# A minibinder against a Flavobacteriales M23 metallopeptidase

The binder covers a mixed surface of strands and loops on an M23 family metallopeptidase from Flavobacteriales. Arginines, histidines and asparagines make it largely polar, with a leucine and a tyrosine among them.

Target sequence: MKFTHNPLKTCKLRTAGLRSIAGAMFGMTRTNLDGSPRAHQGIDLATDEGYRLYAVENGQVVATAMGESGYGFTVTIKLNCPNKRELHGRYAFYAHLDRIDVRPGQIVKAGDQIGLSGDTGNAKGMDTVAEGGHLHFELRFKQVCGRGLADRFDPLPFVQLS

Starting binder, 79 residues: ERKLDQPLHVKISRQPDGKLKAKVSFDDDTSEPPMEGDKVELDGNKLKFEVYEPNTAKDFEVRGDYKDGKLTNARVKTK

Folding the sequences together gives this model.
């Protein structure tokens, strides 16, 4: 089963700035300072900054944030898609935005623009695909999640890759 | 001592007592707050600091080439 709408017009896994494409995938795909496996909490979809981002399903915006570090600018949408049991009542989380076009409480439909891609947070300076520009995208069981992979699941099966 | 295969994002700040501190993160996404670096020494483009990494519960000495908020060619040693 796929999302009703992709989060970006063109969805490709990020490769620039990573040791391998696995680093763009959900799981223990990164490394700690001692070389041991480290969690990547979602997927990285390659994009220049300033591209439109879309709601993947109908839902309600439950949170936005404009962080200076980490995730940077974020949008969280509680999904309302009763015919998609794996997604209904879960949360879609978008990070590293430059601009947020929605607010908490707002009802959205799949395909509605929610903001623009960017380089905020730990993506600072990654303005183009060649420089590592990307959307960081998560699926979550809770609005506020634990550390590492806790309370999250792999978004990749639901994305229509180009 | 091992060579780090990825760059680090390092923001250096001066404290009121004149000492340097660093906020250190991997140059990729994370929900974790930056790691806190201390004993920061910057000589030209050569940066050295100590940092505690919560994920591994280990202290490291880190050194490398610093430019535009990024540490490259980094080498790490467990303390």
């Amino acid at each position: 089963m796929k999302f009703t709408h992709n989060p970006l017009k063109t969805c490709k896994l990020r490769t620039a700035g990573l040791r391998s494409i696995a680093g763009a995938m959900f799981g223990m795909t990164r490394t700690n300072l001692d070389g041991s496996p480290r969690a990547h909490q979602g997927i990285d979809l390659a994009t220049d900054e300033g591209y439109r981002l879309y709601a993947v399903e109908n839902g309600q915006v439950v949170a936005t944030a404009m962080g200076e570090s980490g995730y940077g600018f974020t949008v969280t949408i509680k999904l309302n898609c009763p015919n998609k049991r794996e997604l209904h009542g879960r949360y879609a989380f978008y990070a590293h935005l430059d601009r947020i076009d929605v607010r908490p409480g707002q009802i959205v439909k799949a395909g509605d623009q929610i903001g623009l891609s960017g380089d905020t947070g730990n993506a600072k300076g990654m303005d183009t695909v060649a420089e590592g520009g990307h959307l960081h995208f998560e699926l979550r069981f809770k609005q506020v999640c634990g550390r590492g992979l806790a309370d999250r699941f792999d978004p990749l099966p639901f994305v229509q890759l180009s | 001592e091992r060579k780090l295969d990825q760059p680090l994002h390092v923001k250096i700040s001066r404290q009121p007592d004149g000492k340097l501190k660093a906020k250190v993160s991997f140059d990729d996404d994370t929900s974790e707050p930056p790691m806190e670096g201390d004993k920061v020494e910057l000589d030209g483009n050569k940066l050295k600091f100590e940092v505690y990494e919560p994920n591994t519960a280990k202290d490291f000495e880190v050194r490398g080439d610093y430019k535009d908020g990024k540490l490259t060619n980094a080498r790490v040693k467990t303390k």

All structures and outcomes here are computed, and none has been confirmed by experiment. Each step mutates the template, the best design so far, and is compared with it.

## Ser31→Thr

With Ser31→Thr, the modelled interface improves. This binder loop residue keeps its hydrogen bond to target Gln41 and its contact with Tyr71, and now reaches His136, plausibly through the added methyl group. Neighbouring binder Thr30 gains hydrogen bonds to target His96 and contact with Asn122. The variant becomes the template.

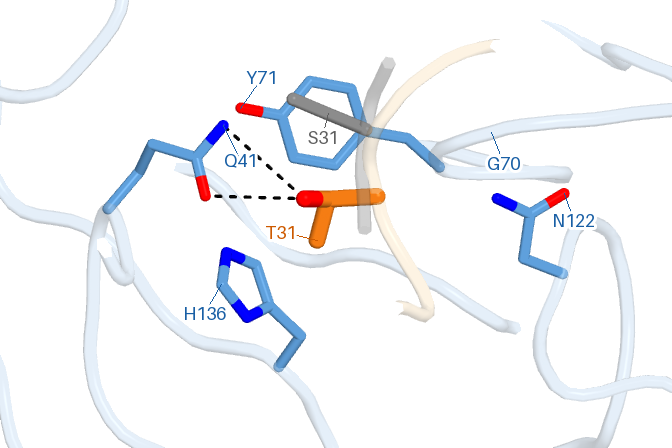
Ser31→Thr, with the old binder laid onto the new pose, shows the old side chain in gray, the new in orange, and target Gln41, Tyr71 and His136 in blue. The close-ups each come from a single predicted structure, whose polar contacts are dashed; the text counts only contacts that most of the models share.

## Glu53→Lys

Glu53→Lys is predicted to weaken binding greatly. The glutamate, on a binder strand, lies against target Asn32 and Leu33 and hydrogen-bonds to the Leu33 backbone. Lysine might seem a better neighbour for target Asp34, yet the variant cannot be placed reliably. The hydrogen bond may matter more than the nearby repulsion.

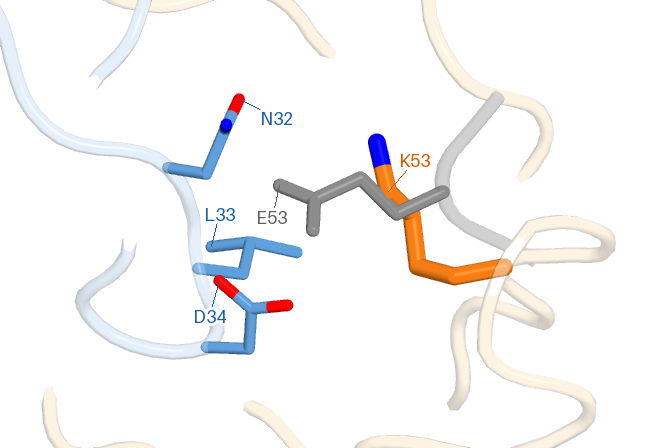
Glu53→Lys beside target Asn32, Leu33 and Asp34.

## Phe26→Gln

The predicted effect of Phe26→Gln is negative. From the binder's second strand, the ring rests against target Asn32, Leu33 and Arg38. Glutamine retains Arg38 and hydrogen-bonds to target Thr31 and, through its own backbone, Asn122, but both it and binder Leu8 lose Leu33. Polar bonds apparently cannot replace the nonpolar cover.

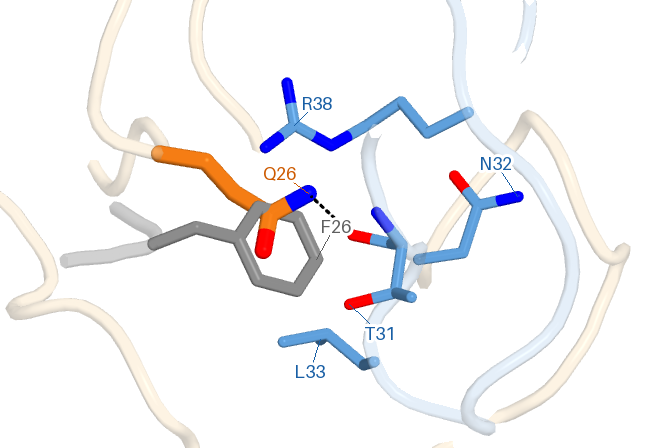
Phe26→Gln among target Thr31, Asn32, Leu33 and Arg38.

## Phe26→Leu

After Phe26→Leu, the modelled interface deteriorates sharply. Leucine still meets target Leu33 and Arg38 but loses Asn32, while binder Thr56 and Lys58 gain contact with target Asp34. Hydrophobicity alone seems insufficient, and both replacements point to a need for the broad, flat ring.

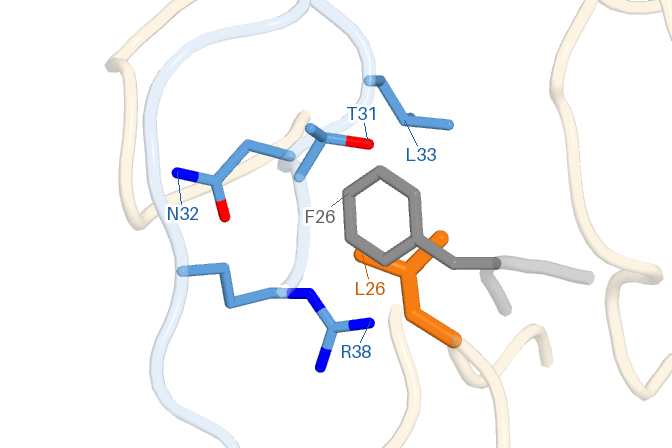
Phe26→Leu among target Thr31, Asn32, Leu33 and Arg38.

## Ser25→His + Thr31→Ile + Glu32→Asn

The Ser25→His + Thr31→Ile + Glu32→Asn variant is predicted to bind far more tightly. Binder His25 grazes target Asn122, where serine had no steady contact. Ile31 gives up the hydrogen bond to target Gln41 but fits against Gln41, Tyr71 and His136. Binder Asn32 now bonds to Gln41 and preserves its position's backbone bond to Asn122, while binder Leu8 slips from target Leu33.

The loop may profit from dividing packing and hydrogen bonding between neighbours, though no single mutation can be credited. All three enter the template.

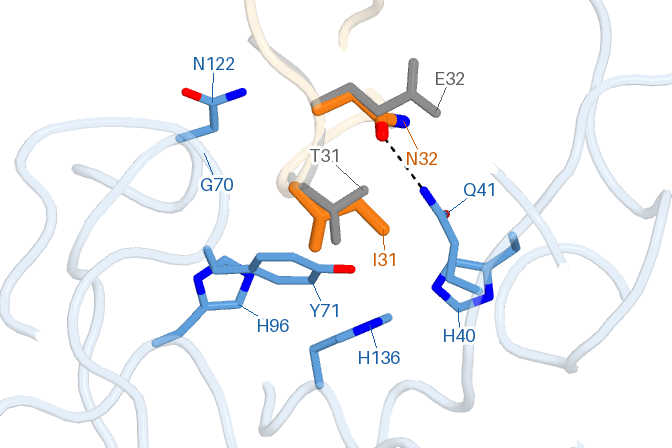
Thr31→Ile + Glu32→Asn near target Gln41, Tyr71, Asn122 and His136.

## Asp28→Thr

Asp28→Thr has a strongly negative predicted effect. The loop aspartate forms salt bridges with target Arg30 and Arg38, and its backbone hydrogen-bonds to Arg30. With threonine, no dependable arrangement emerges, probably because a neutral, branched side chain cannot offset the arginines' charge.

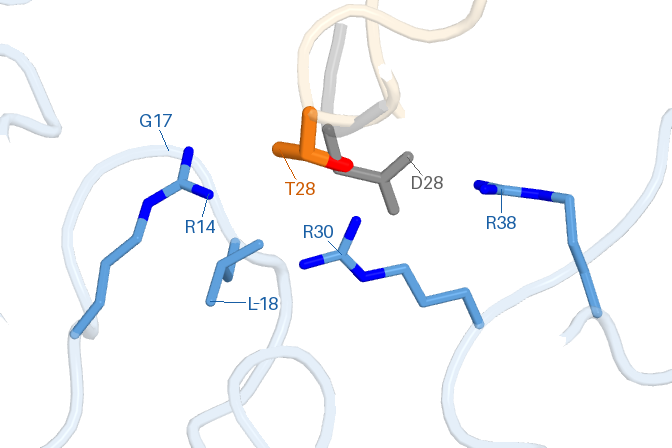
Asp28→Thr, with the variant laid onto the earlier pose, near target Arg14, Arg30 and Arg38.

## Ile31→Ser

Ile31→Ser is predicted to weaken binding. Isoleucine spans target Gln41, Tyr71 and His136, whereas serine reaches only Tyr71. As in the first step, a larger, branched side chain appears to fit these rings better.

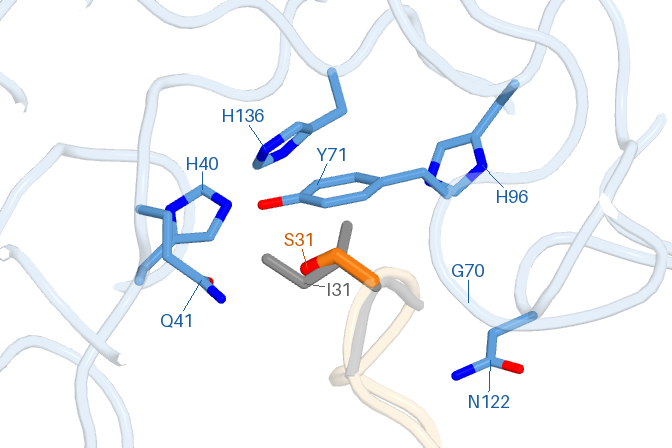
Ile31→Ser beside target Gln41, Tyr71 and His136.

## Asp29→Asn

With Asp29→Asn, the modelled interface deteriorates. Either loop residue hydrogen-bonds through its backbone to target Asn122, so the contacts do not explain the difference. Lost negative charge near the target's arginines is one possibility.

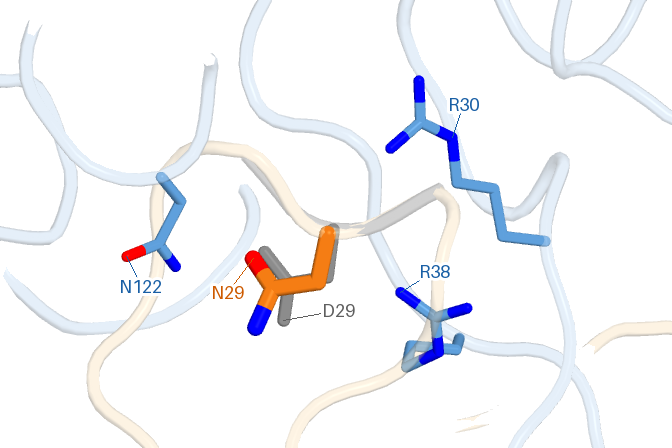
Asp29→Asn near target Arg30, Arg38 and Asn122.

## Asp28→Trp

The Asp28→Trp variant is predicted to bind much more weakly. The salt bridges to target Arg30 and Arg38 vanish, and the indole settles against Leu18 and Arg19 as the binder shifts. Binder Ile31 picks up target Ala16, Gly17 and Glu131, but binder Leu4 loses Leu33 and binder Asp5 loses its bridge to Arg19. Bulk appears to be no substitute for charge here.

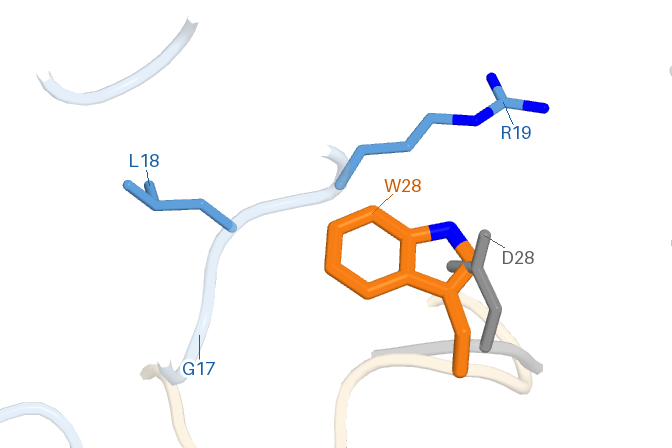
Asp28→Trp, with the old binder laid onto the new pose, beside target Gly17, Leu18 and Arg19.

## Asp27→Ser

For Asp27→Ser, the predicted effect is negative. The loop aspartate only brushes target Gly17 and Met126, and serine is similarly marginal at Arg14 and Met126. Such faint contacts leave the result unexplained, although charge or loop shape could contribute.

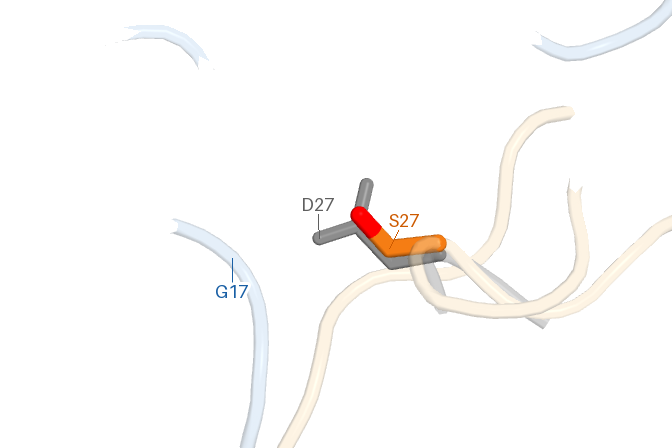
Asp27→Ser next to target Gly17.

## Leu8→Phe + Asp27→Arg + Asp29→Glu

Together, Leu8→Phe + Asp27→Arg + Asp29→Glu are predicted to weaken binding severely. In the template, Leu8 on the first strand skims target Leu33, Asp27 skims Gly17 and Met126, and the Asp29 backbone bonds to Asn122. The variant's placement is too uncertain to read contacts from. An arginine facing an arginine-rich surface is a plausible liability, but the mutations cannot be separated.

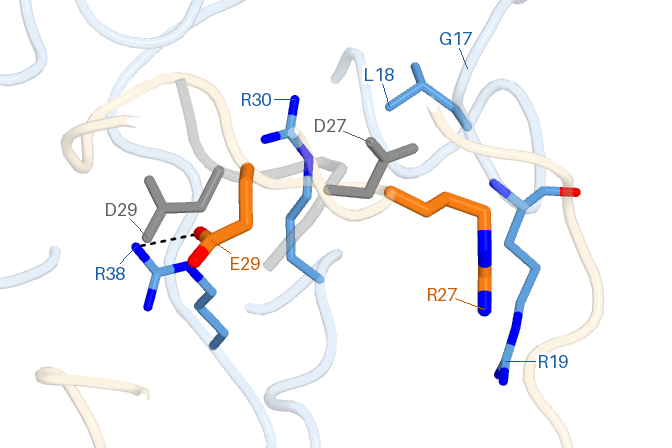
Asp27→Arg + Asp29→Glu near target Arg19, Arg30 and Arg38.

## His25→Arg

His25→Arg is predicted to strengthen binding. Histidine scarcely reaches target Asn122 from the second strand, whereas arginine lies against it and hydrogen-bonds to its backbone. The longer side chain probably brings a donor within range of the carbonyl. Arg25 joins the template.

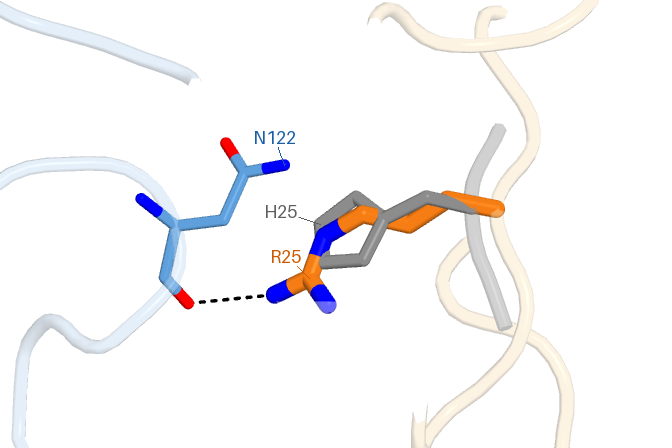
His25→Arg beside target Asn122.

## Asp28→Asn + Thr30→Ser + Asn32→Pro

With Asp28→Asn + Thr30→Ser + Asn32→Pro, the modelled interface deteriorates greatly. Binder Asn28 keeps the backbone bond to target Arg30 and meets Leu18, while the salt bridge to Arg38 passes to binder Asp29. The template's Thr30 hydrogen-bonds to target His96 and His134 and nestles among Asn122, Ala123 and Met126, but serine merely rests against His96. Proline, lacking a side-chain amide, loses the bond to target Gln41. Any of these losses could contribute.

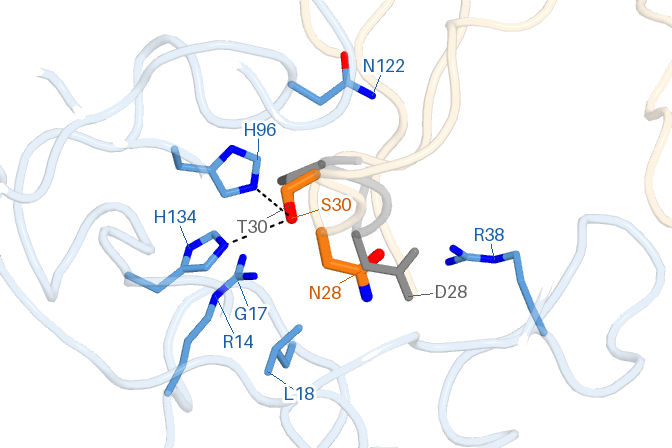
Asp28→Asn + Thr30→Ser near target Leu18, Arg38, His96 and His134.

## Thr56→Tyr

The predicted effect of Thr56→Tyr is strongly negative. The loop threonine sits against target Asn32, whereas tyrosine only grazes Asp34 and Ser36. Binder Arg2 gains contact with target Gly35, but binder Glu53 and Asn55 lose their hydrogen bonds to target Leu33 and Asn32, respectively. The large ring seems to disturb a closely fitted polar network.

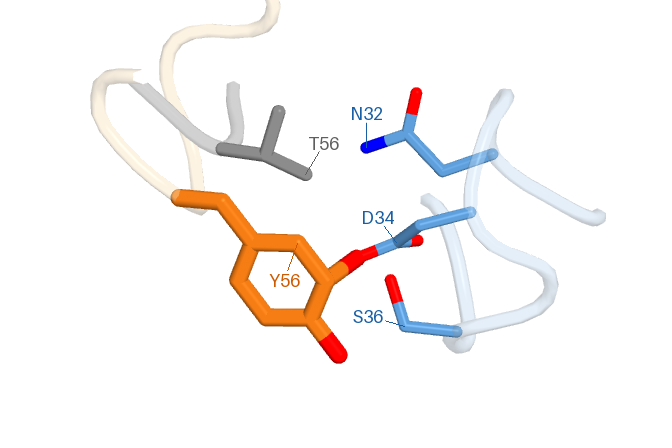
Thr56→Tyr beside target Asn32, Asp34 and Ser36.

## Asp29→Ser

The Asp29→Ser variant is predicted to bind far more weakly. Both residues make only glancing contact with target Arg30, Arg38 and Asn122. Elsewhere, binder Thr30 gains packing against target His96, and binder Asn32 loses its bond to Gln41. Since asparagine also fares poorly, the carboxylate may supply longer-range attraction or support the loop's shape.

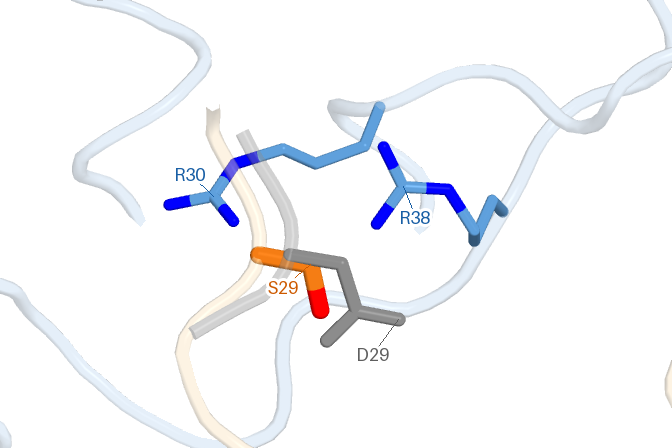
Asp29→Ser near target Arg30 and Arg38.

## Ile31→Thr

Ile31→Thr leaves the modelled interface essentially unchanged. Threonine keeps contact with target Tyr71 and His136 and trades packing against Gln41 for a hydrogen bond, apparently an even exchange. This suggests that the earlier gain from Ser25→His + Thr31→Ile + Glu32→Asn owes little to isoleucine itself. The template retains Ile31.

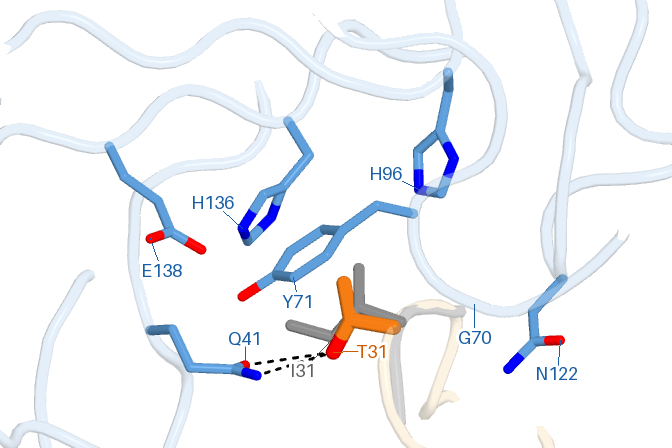
Ile31→Thr beside target Gln41, Tyr71 and His136.

## Ser25→Arg + Ser31→Ile + Glu32→Asn

The best design overall differs from the start by Ser25→Arg + Ser31→Ile + Glu32→Asn. Its interface is modelled with confidence, and it is predicted to bind far more tightly than the starting binder.

Final sequence: ERKLDQPLHVKISRQPDGKLKAKVRFDDDTINPPMEGDKVELDGNKLKFEVYEPNTAKDFEVRGDYKDGKLTNARVKTK

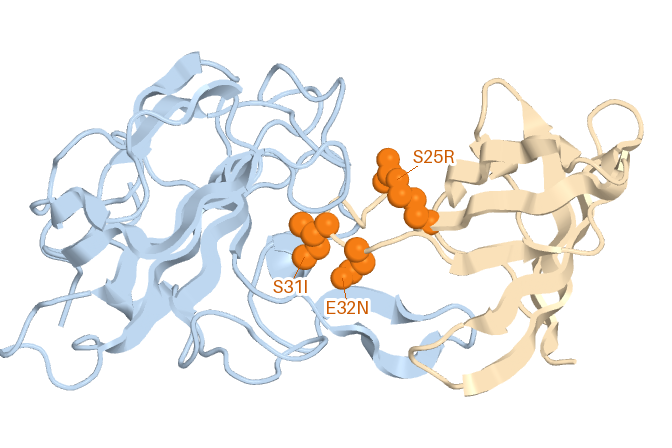
The whole final complex, with the target pale blue, the binder pale orange and the side chains that differ from the start as orange spheres.

## What the target wants from a binder

The predictions favor a binder that grips two regions. Around target Asn32, Leu33 and Asp34, they favor aromatic Phe26, hydrogen-bonding Glu53 and compact Thr56. Binder Leu4, Met35, Phe60 and Val76 complete the cover over Leu33, although no step varies them.

In the second region, the predictions favor Asp28 against target Arg30 and Arg38, flanked by aspartates at binder positions 27 and 29. Binder Thr30 bonds to the target's histidines and binder Asn32 to Gln41, though neither is tested alone. Position 31 suits a β-branched side chain, isoleucine or threonine, against target Tyr71 and His136, and position 25 suits a long donor that reaches Asn122.

The changes to avoid, by these predictions, are removing the loop's aspartates, reversing the charge at 53, replacing the ring at 26, shrinking 31 to serine and putting a bulky ring at 56.